Substitutions in a nanobody modelled against a Rhodobacterales acetyltransferase

The target was the [ribosomal protein bS18]-alanine N-acetyltransferase from Rhodobacterales.

Target sequence: MKPEKLANIHAAAFPKGRSWSTAEFRKMQDNPYTYLTTEEHGFAIWRSIANEAELLTIAVHPSQQNRGFGNSLMQNWMAQAAETANTAFLEVATNNASACKLYEKFGFLTVSLRKNYYAIEKGFIHAKLMRARLPFTHIQRAQ

Starting nanobody, numbered sequentially along the chain: DVQLVESGGGLVQPGGSLRLSCAASESIDFFRFLAWYRQGPGEQRELVAVINSSGRAKYADSVKGRFTISRDNAKNMVYLLMSNLRPEDTAVYYCNRFDGEPWGQGTQVTVSS

Predicted starting complex, target first:
Amino acid sequence: MKPEKLANIHAAAFPKGRSWSTAEFRKMQDNPYTYLTTEEHGFAIWRSIANEAELLTIAVHPSQQNRGFGNSLMQNWMAQAAETANTAFLEVATNNASACKLYEKFGFLTVSLRKNYYAIEKGFIHAKLMRARLPFTHIQRAQ
Amino acid sequence: DVQLVESGGGLVQPGGSLRLSCAASESIDFFRFLAWYRQGPGEQRELVAVINSSGRAKYADSVKGRFTISRDNAKNMVYLLMSNLRPEDTAVYYCNRFDGEPWGQGTQVTVSS
């Protein structure tokens, strides 16, 4: 999938937030430790080194949301990351309830809060740093 | 947003040791990866060492056993201890959030007899 298509999907998926430019996606794809996982109308960009992985962004085109592509992307990128890492991280806006629920379904737990991290039209929103063990098991641990 | 400032470079003889320091303007607790890179004359920038959030490190083969990366989250510092230096270690050394923008000015290390 080319950087232009990634940027188009990302912009469509995040209309009220900062969307990543074509140039930003090109720079990430040139990084030797950055990986792209794709589904029909969505993608995940993640990186891995030193036994840890980090999800940088995940997007499904709005016209194709709620068809299981988000779940499939999570399963696939985390399975690929588990080949080289035992822990995964991500950051998510605290007001993005659907993304938070998706990540929790895949074993992500909040490990810290970063205040006023995401810029919005009238100020900032907090970010959660979340962590999951790899490989992901289908049985979520009660904590 | 975060400024990473490298220091501690200099001229050193082959077989010598040097410790590079990297000061962060903000807490490094949120950085999952912190790394040292180097760029020799006419070369591309290359990864030298990376340290993860739990303190586990990975090294380029050319420096393995001679260099040690460490992080001190309480002081917002990253270090590179270089031992048994060789002329091919001559480069500008950069501290970074693991291939993120922006890059600092770096610190020059010169290994010369």

All structures and changes in binding described here were computational predictions, and none was measured in the laboratory.

The first trial introduced Ser53Arg into CDR2 of the binder, where the serine hydrogen-bonded to Glu52 of the target. With this mutation, the binder was predicted to grip the target less well. The variant could not be placed reliably, but arginine may have been too long for the site despite its complementary charge. The starting design remained the incumbent, the best design so far.

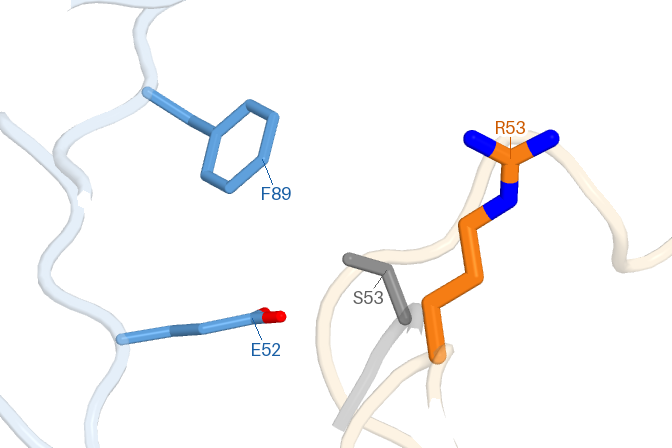
Ser53Arg is shown near target Glu52 and Phe89, with the old side chain in gray, the new one in orange and target residues in blue. Only one of the repeated predictions is pictured each time, with dashes for its possible hydrogen bonds; the text goes by what most predictions agree on, which may be fewer bonds.

The second trial made Glu101Asp in CDR3, shortening a side chain that formed a salt bridge with Lys27 on a target helix. The resulting sequence was predicted to bind about as tightly as the incumbent and was not adopted. Aspartate scarcely reached the lysine, which suggested that the bridge contributed little.

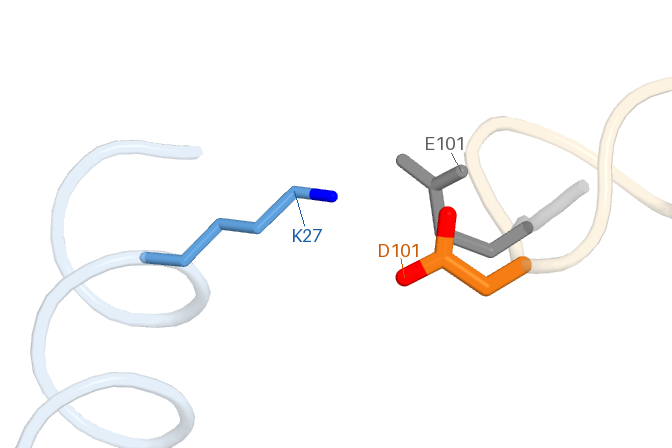
Glu101Asp is shown with target Lys27.

The third trial tested Asp99His, also in CDR3, where the aspartate hydrogen-bonded to target Asn31. Predicted affinity rose, and the variant became the incumbent. Histidine hydrogen-bonded to target Arg47 and rested against Leu56. Binder residues Phe30, Leu47 and Val50 also gained contacts with target Glu91, Pro32 and Tyr33, respectively. The benefit may therefore have come from a broader resettling as well as from a ring capable of both packing and hydrogen bonding.

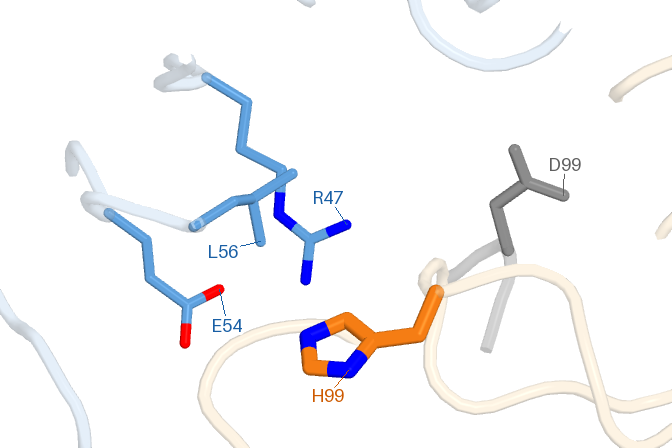
Asp99His is shown with target Arg47, Glu54 and Leu56, the old binder being laid onto the new pose.

The fourth trial combined Phe30Ile and Phe33Leu in CDR1. Phe30 lay against target Glu91, Arg114, Lys128 and Leu129, and Phe33 against Arg47, Ile49, Glu52 and Glu54, all in strands. With both mutations, the modelled grip was weaker. The binder shifted, Ile30 only grazed Arg114, and Leu33 retained just Ile49 and Glu52. Binder Ser27 also lost a backbone hydrogen bond to Arg114. The smaller aliphatic groups probably covered these surfaces less fully than the rings, although their effects could not be separated.

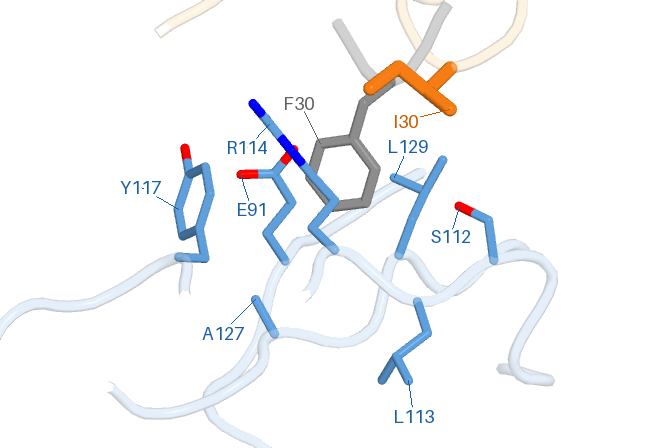
Phe30Ile is shown among target residues including Glu91, Arg114 and Leu129.

The fifth trial made Phe30Tyr alone, adding a hydroxyl to the ring that lay between target Glu91, Arg114, Lys128 and Leu129. This sequence was predicted to bind more loosely. Tyrosine kept only the contact with Arg114, and the backbone bond from binder Ser27 was again lost. The site apparently accommodated an extra polar group poorly.

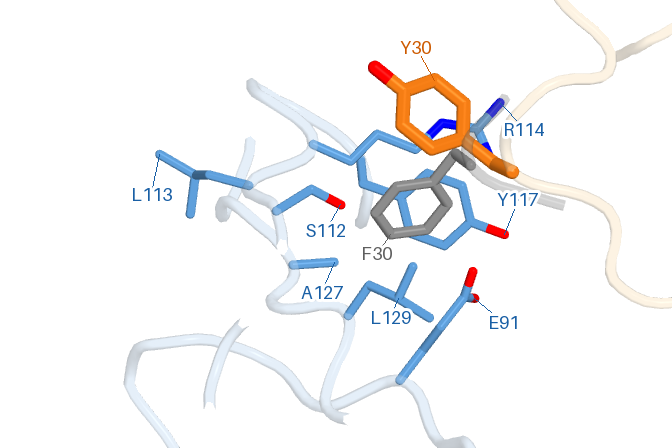
Phe30Tyr is shown with target Glu91, Arg114, Leu129 and their neighbours.

The sixth trial introduced Asn52Val into CDR2. The asparagine hydrogen-bonded to the backbone of target Ile49 and Ala50, where a strand gave way to a loop, and contacted Glu52. Computed affinity fell sharply, and no dependable binding arrangement emerged. A valine side chain cannot form hydrogen bonds, so it probably left those backbone groups without a partner.

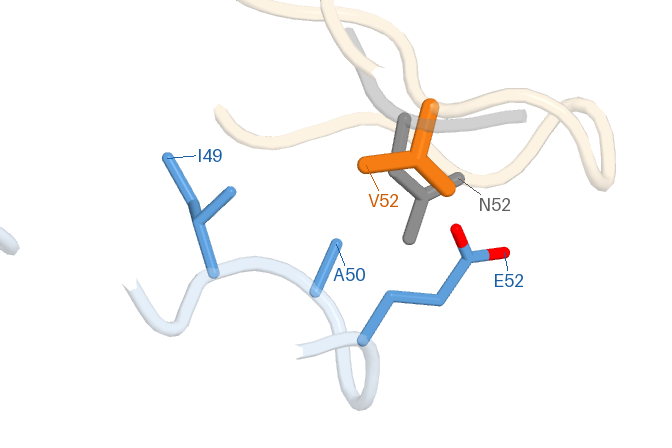
Asn52Val is shown with target Ile49, Ala50 and Glu52.

The seventh trial tested Ser27Asn in CDR1, at a residue with a backbone hydrogen bond to target Arg114. The binder was predicted to grip the target about as well as before, and the incumbent stood. Asparagine preserved the bond, consistent with an interaction that depended little on the side chain.

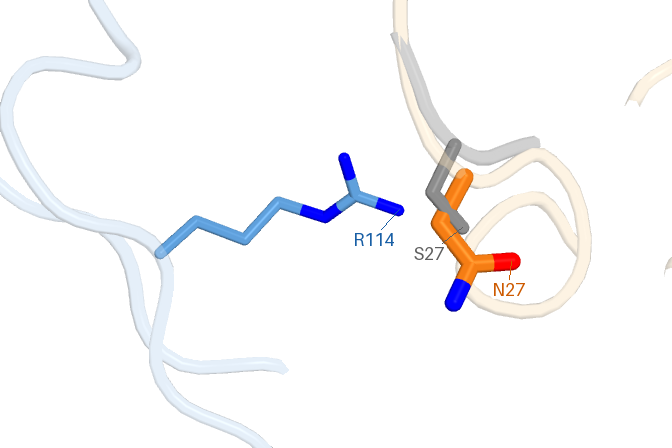
Ser27Asn is shown with target Arg114.

The eighth trial paired Phe30Thr with Phe98Ile. Phe30 occupied the site beside target Arg114 and Leu129, while Phe98, in CDR3, contacted target Asn31, Tyr33, Arg47 and Ile49 and made a backbone hydrogen bond to Arg47. The sequence containing both was expected to bind far more loosely, and its position on the target was uncertain. Replacing both rings with smaller, branched side chains plausibly removed too much packing, but neither mutation could be blamed individually.

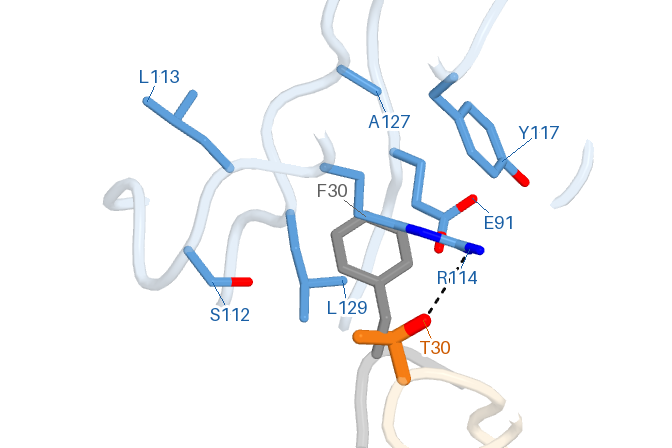
Phe30Thr is shown among target residues including Glu91, Arg114 and Leu129.

The ninth trial combined Asn52Met and Tyr59Phe in CDR2. Asn52 supplied the hydrogen bonds to the backbone of target Ile49 and Ala50, whereas Tyr59 only brushed target Tyr33. Predicted affinity dropped steeply, with no credible model of the complex. Methionine, like valine, lacks the amide of asparagine and was the likelier cause, though a contribution from Tyr59Phe was not excluded.

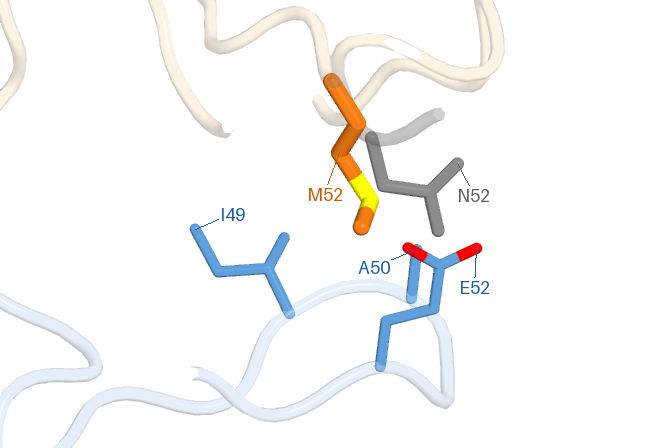
Asn52Met is shown with target Ile49, Ala50 and Glu52.

The tenth trial made Ser54Pro at a CDR2 position in marginal contact with target Glu52. The modelled grip was essentially unchanged, and the mutation was not retained. Proline settled against Glu52, so the loop seemed to tolerate a rigid residue here without profiting from the added contact.

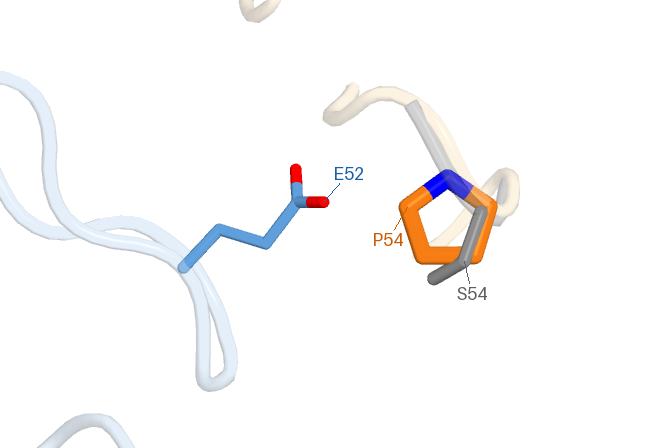
Ser54Pro is shown with target Glu52.

The eleventh trial introduced Asn52Ser, placing a shorter polar group where the amide bonded to the backbone of target Ile49 and Ala50. This sequence was predicted to bind more loosely. Ser52 instead hydrogen-bonded to target Glu52, as did binder Ser54, while binder Phe30 lost contact with Glu91 and Leu129. The penalty was milder than with valine, perhaps because some hydrogen bonding survived, but serine seemed too short to reproduce the backbone interaction.

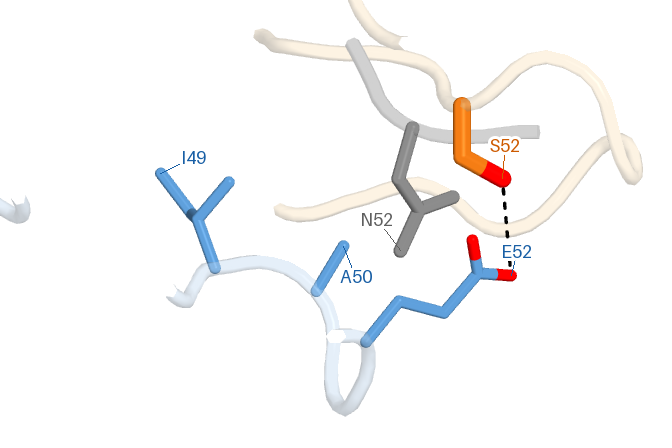
Asn52Ser is shown with target Ile49, Ala50 and Glu52.

The twelfth trial tested Phe33Ser, removing the CDR1 ring that covered target Arg47, Ile49, Glu52 and Glu54. Computed affinity declined greatly, and the binder could not be positioned with confidence. This single mutation implicated position 33 directly, and suggested that the isoleucine and the hydrocarbon portions of its charged neighbours needed a large nonpolar partner.

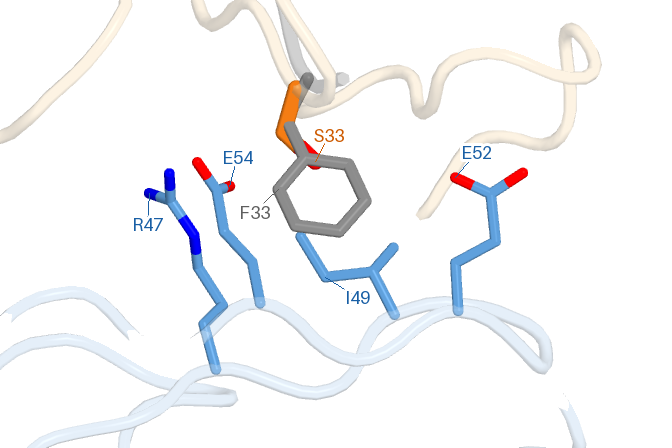
Phe33Ser is shown with target Arg47, Ile49, Glu52 and Glu54.

The thirteenth trial made His99Phe, replacing the histidine that hydrogen-bonded to target Arg47 and touched Leu56. With this mutation, the binder was predicted to hold the target less firmly. Phenylalanine contacted target Met28 instead, and binder Asn52 lost its bond to the Ile49 backbone. Both aspartate and histidine had found hydrogen-bonding partners from this position, so a ring without polar atoms was probably an inadequate substitute.

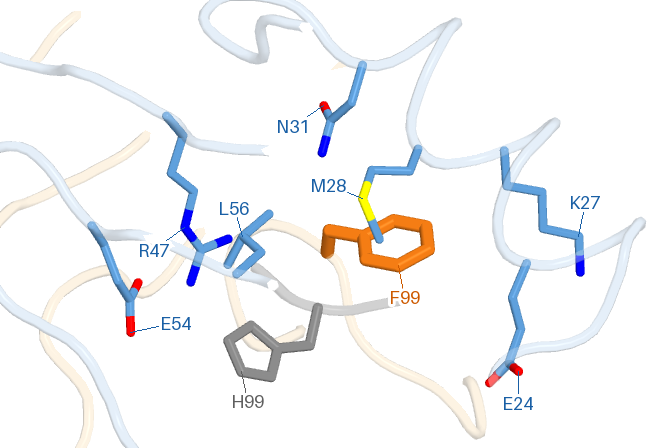
His99Phe is shown among target residues including Met28, Asn31, Arg47 and Leu56.

The fourteenth trial introduced Ser53Asp, at a residue that engaged target Glu52 through both side-chain and backbone hydrogen bonds. The sequence was expected to bind much more loosely and yielded no trustworthy complex. Repulsion between the carboxylates was a likely reason. Since arginine had also been unfavorable, the position appeared to suit a small, neutral hydrogen-bond donor better than either charge.

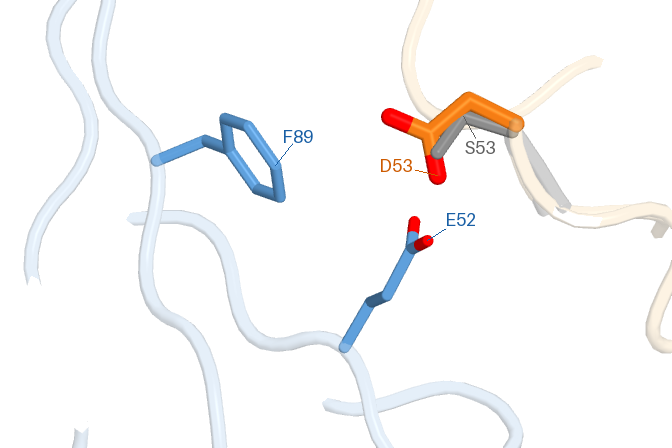
Ser53Asp is shown with target Glu52 and Phe89, the variant being laid onto the earlier design's pose.

The fifteenth trial combined Phe31Ser and Phe33Tyr in CDR1. Phe31 made only slight contact with target Tyr117, whereas Phe33 lay across Arg47, Ile49, Glu52 and Glu54. Predicted affinity was far lower, and the binding geometry was unresolved. A hydroxyl at position 33 may have crowded the interface, or Phe31 may have supported the loop's shape; the trial did not distinguish these possibilities.

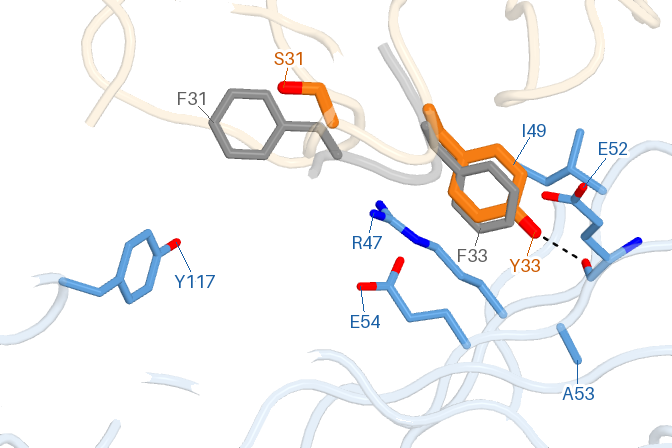
Phe33Tyr and Phe31Ser are shown with target residues including Arg47, Ile49, Glu52, Glu54 and Tyr117.

The sixteenth trial tested Arg32Ile in CDR1. In the incumbent, the arginine rested against target Glu54, Phe89 and Leu129. In the starting design it had also formed salt bridges with Glu54 and Glu91 and lain near the like charge of target Arg47. With isoleucine, the modelled grip improved, and this variant became the incumbent. Ile32 kept the same packing partners. Elsewhere, binder Lys58 gained contact with target Ile49, while Leu47 and Val50 lost their contacts with target Pro32 and Tyr33, and Asn52 lost its bond to Ile49. The contacts alone did not explain the gain, but an uncharged side chain plausibly suited Phe89 and Leu129 better once the salt bridges were absent.

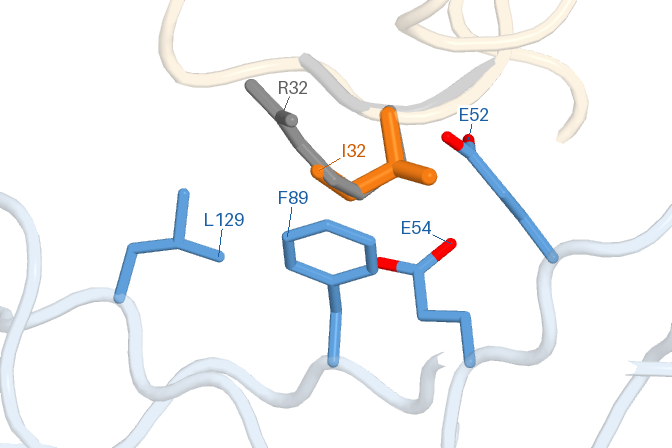
Arg32Ile is shown with target Glu52, Glu54, Phe89 and Leu129.

The seventeenth trial paired Asp29Glu in CDR1 with His99Asp, a return to the starting residue. Asp29 had no persistent target contact, and His99 by then only skimmed target Arg47. The sequence containing both was predicted to bind more tightly and became the incumbent. Glu29 hydrogen-bonded to target Ser112, presumably through its longer reach, and Asp99 recovered the bond to Asn31. Binder Phe30, Arg56 and Phe98 gained contacts with target Leu113, Asn51 and Tyr33, respectively. Neither mutation could be credited alone, although the preferred residue at position 99 may have depended on the surrounding sequence.

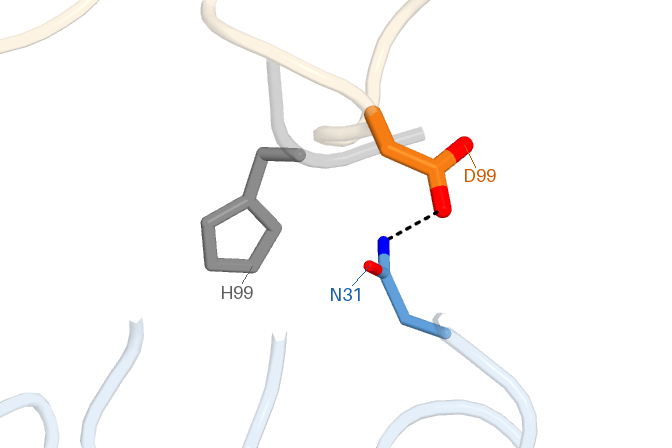
His99Asp is shown with target Asn31, the old binder being laid onto the new pose.

This variant was the best design overall. It differed from the start only by Asp29Glu and Arg32Ile and was predicted to bind far better, though its interface was modelled with only moderate confidence.

Final sequence: DVQLVESGGGLVQPGGSLRLSCAASESIEFFIFLAWYRQGPGEQRELVAVINSSGRAKYADSVKGRFTISRDNAKNMVYLLMSNLRPEDTAVYYCNRFDGEPWGQGTQVTVSS

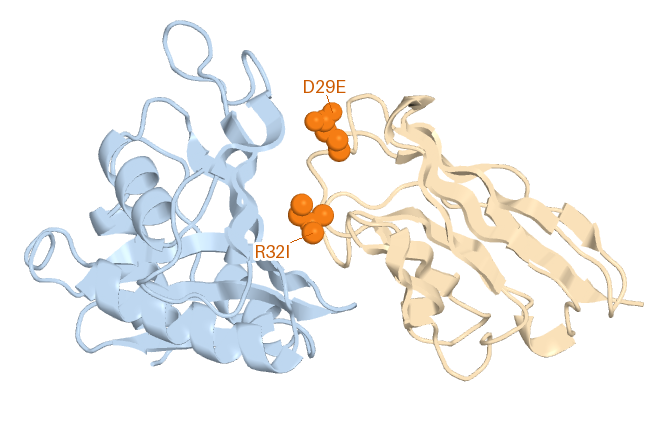
The final complex is shown with the target in pale blue, the binder in pale orange and the side chains that differ from the start as orange spheres.

Taken together, the predictions favored nonpolar side chains over the target's strands: Phe30 against Arg114 and Leu129, Ile32 against Phe89 and Leu129, and Phe33 and Phe98 against Arg47 and Ile49, although Phe98 was never varied alone. In CDR2 they favored precise, neutral hydrogen bonding, with the Asn52 amide at the target backbone around Ala50 and the Ser53 hydroxyl at Glu52. The best design also placed a glutamate at position 29 within reach of target Ser112 and a hydrogen-bonding residue at position 99, while binder positions 27, 54 and 101 tolerated the substitutions tried. The changes to avoid, on these predictions, were shrinking the interface rings or adding hydroxyls to them, replacing Asn52, placing a charge at position 53, and making position 99 purely hydrophobic.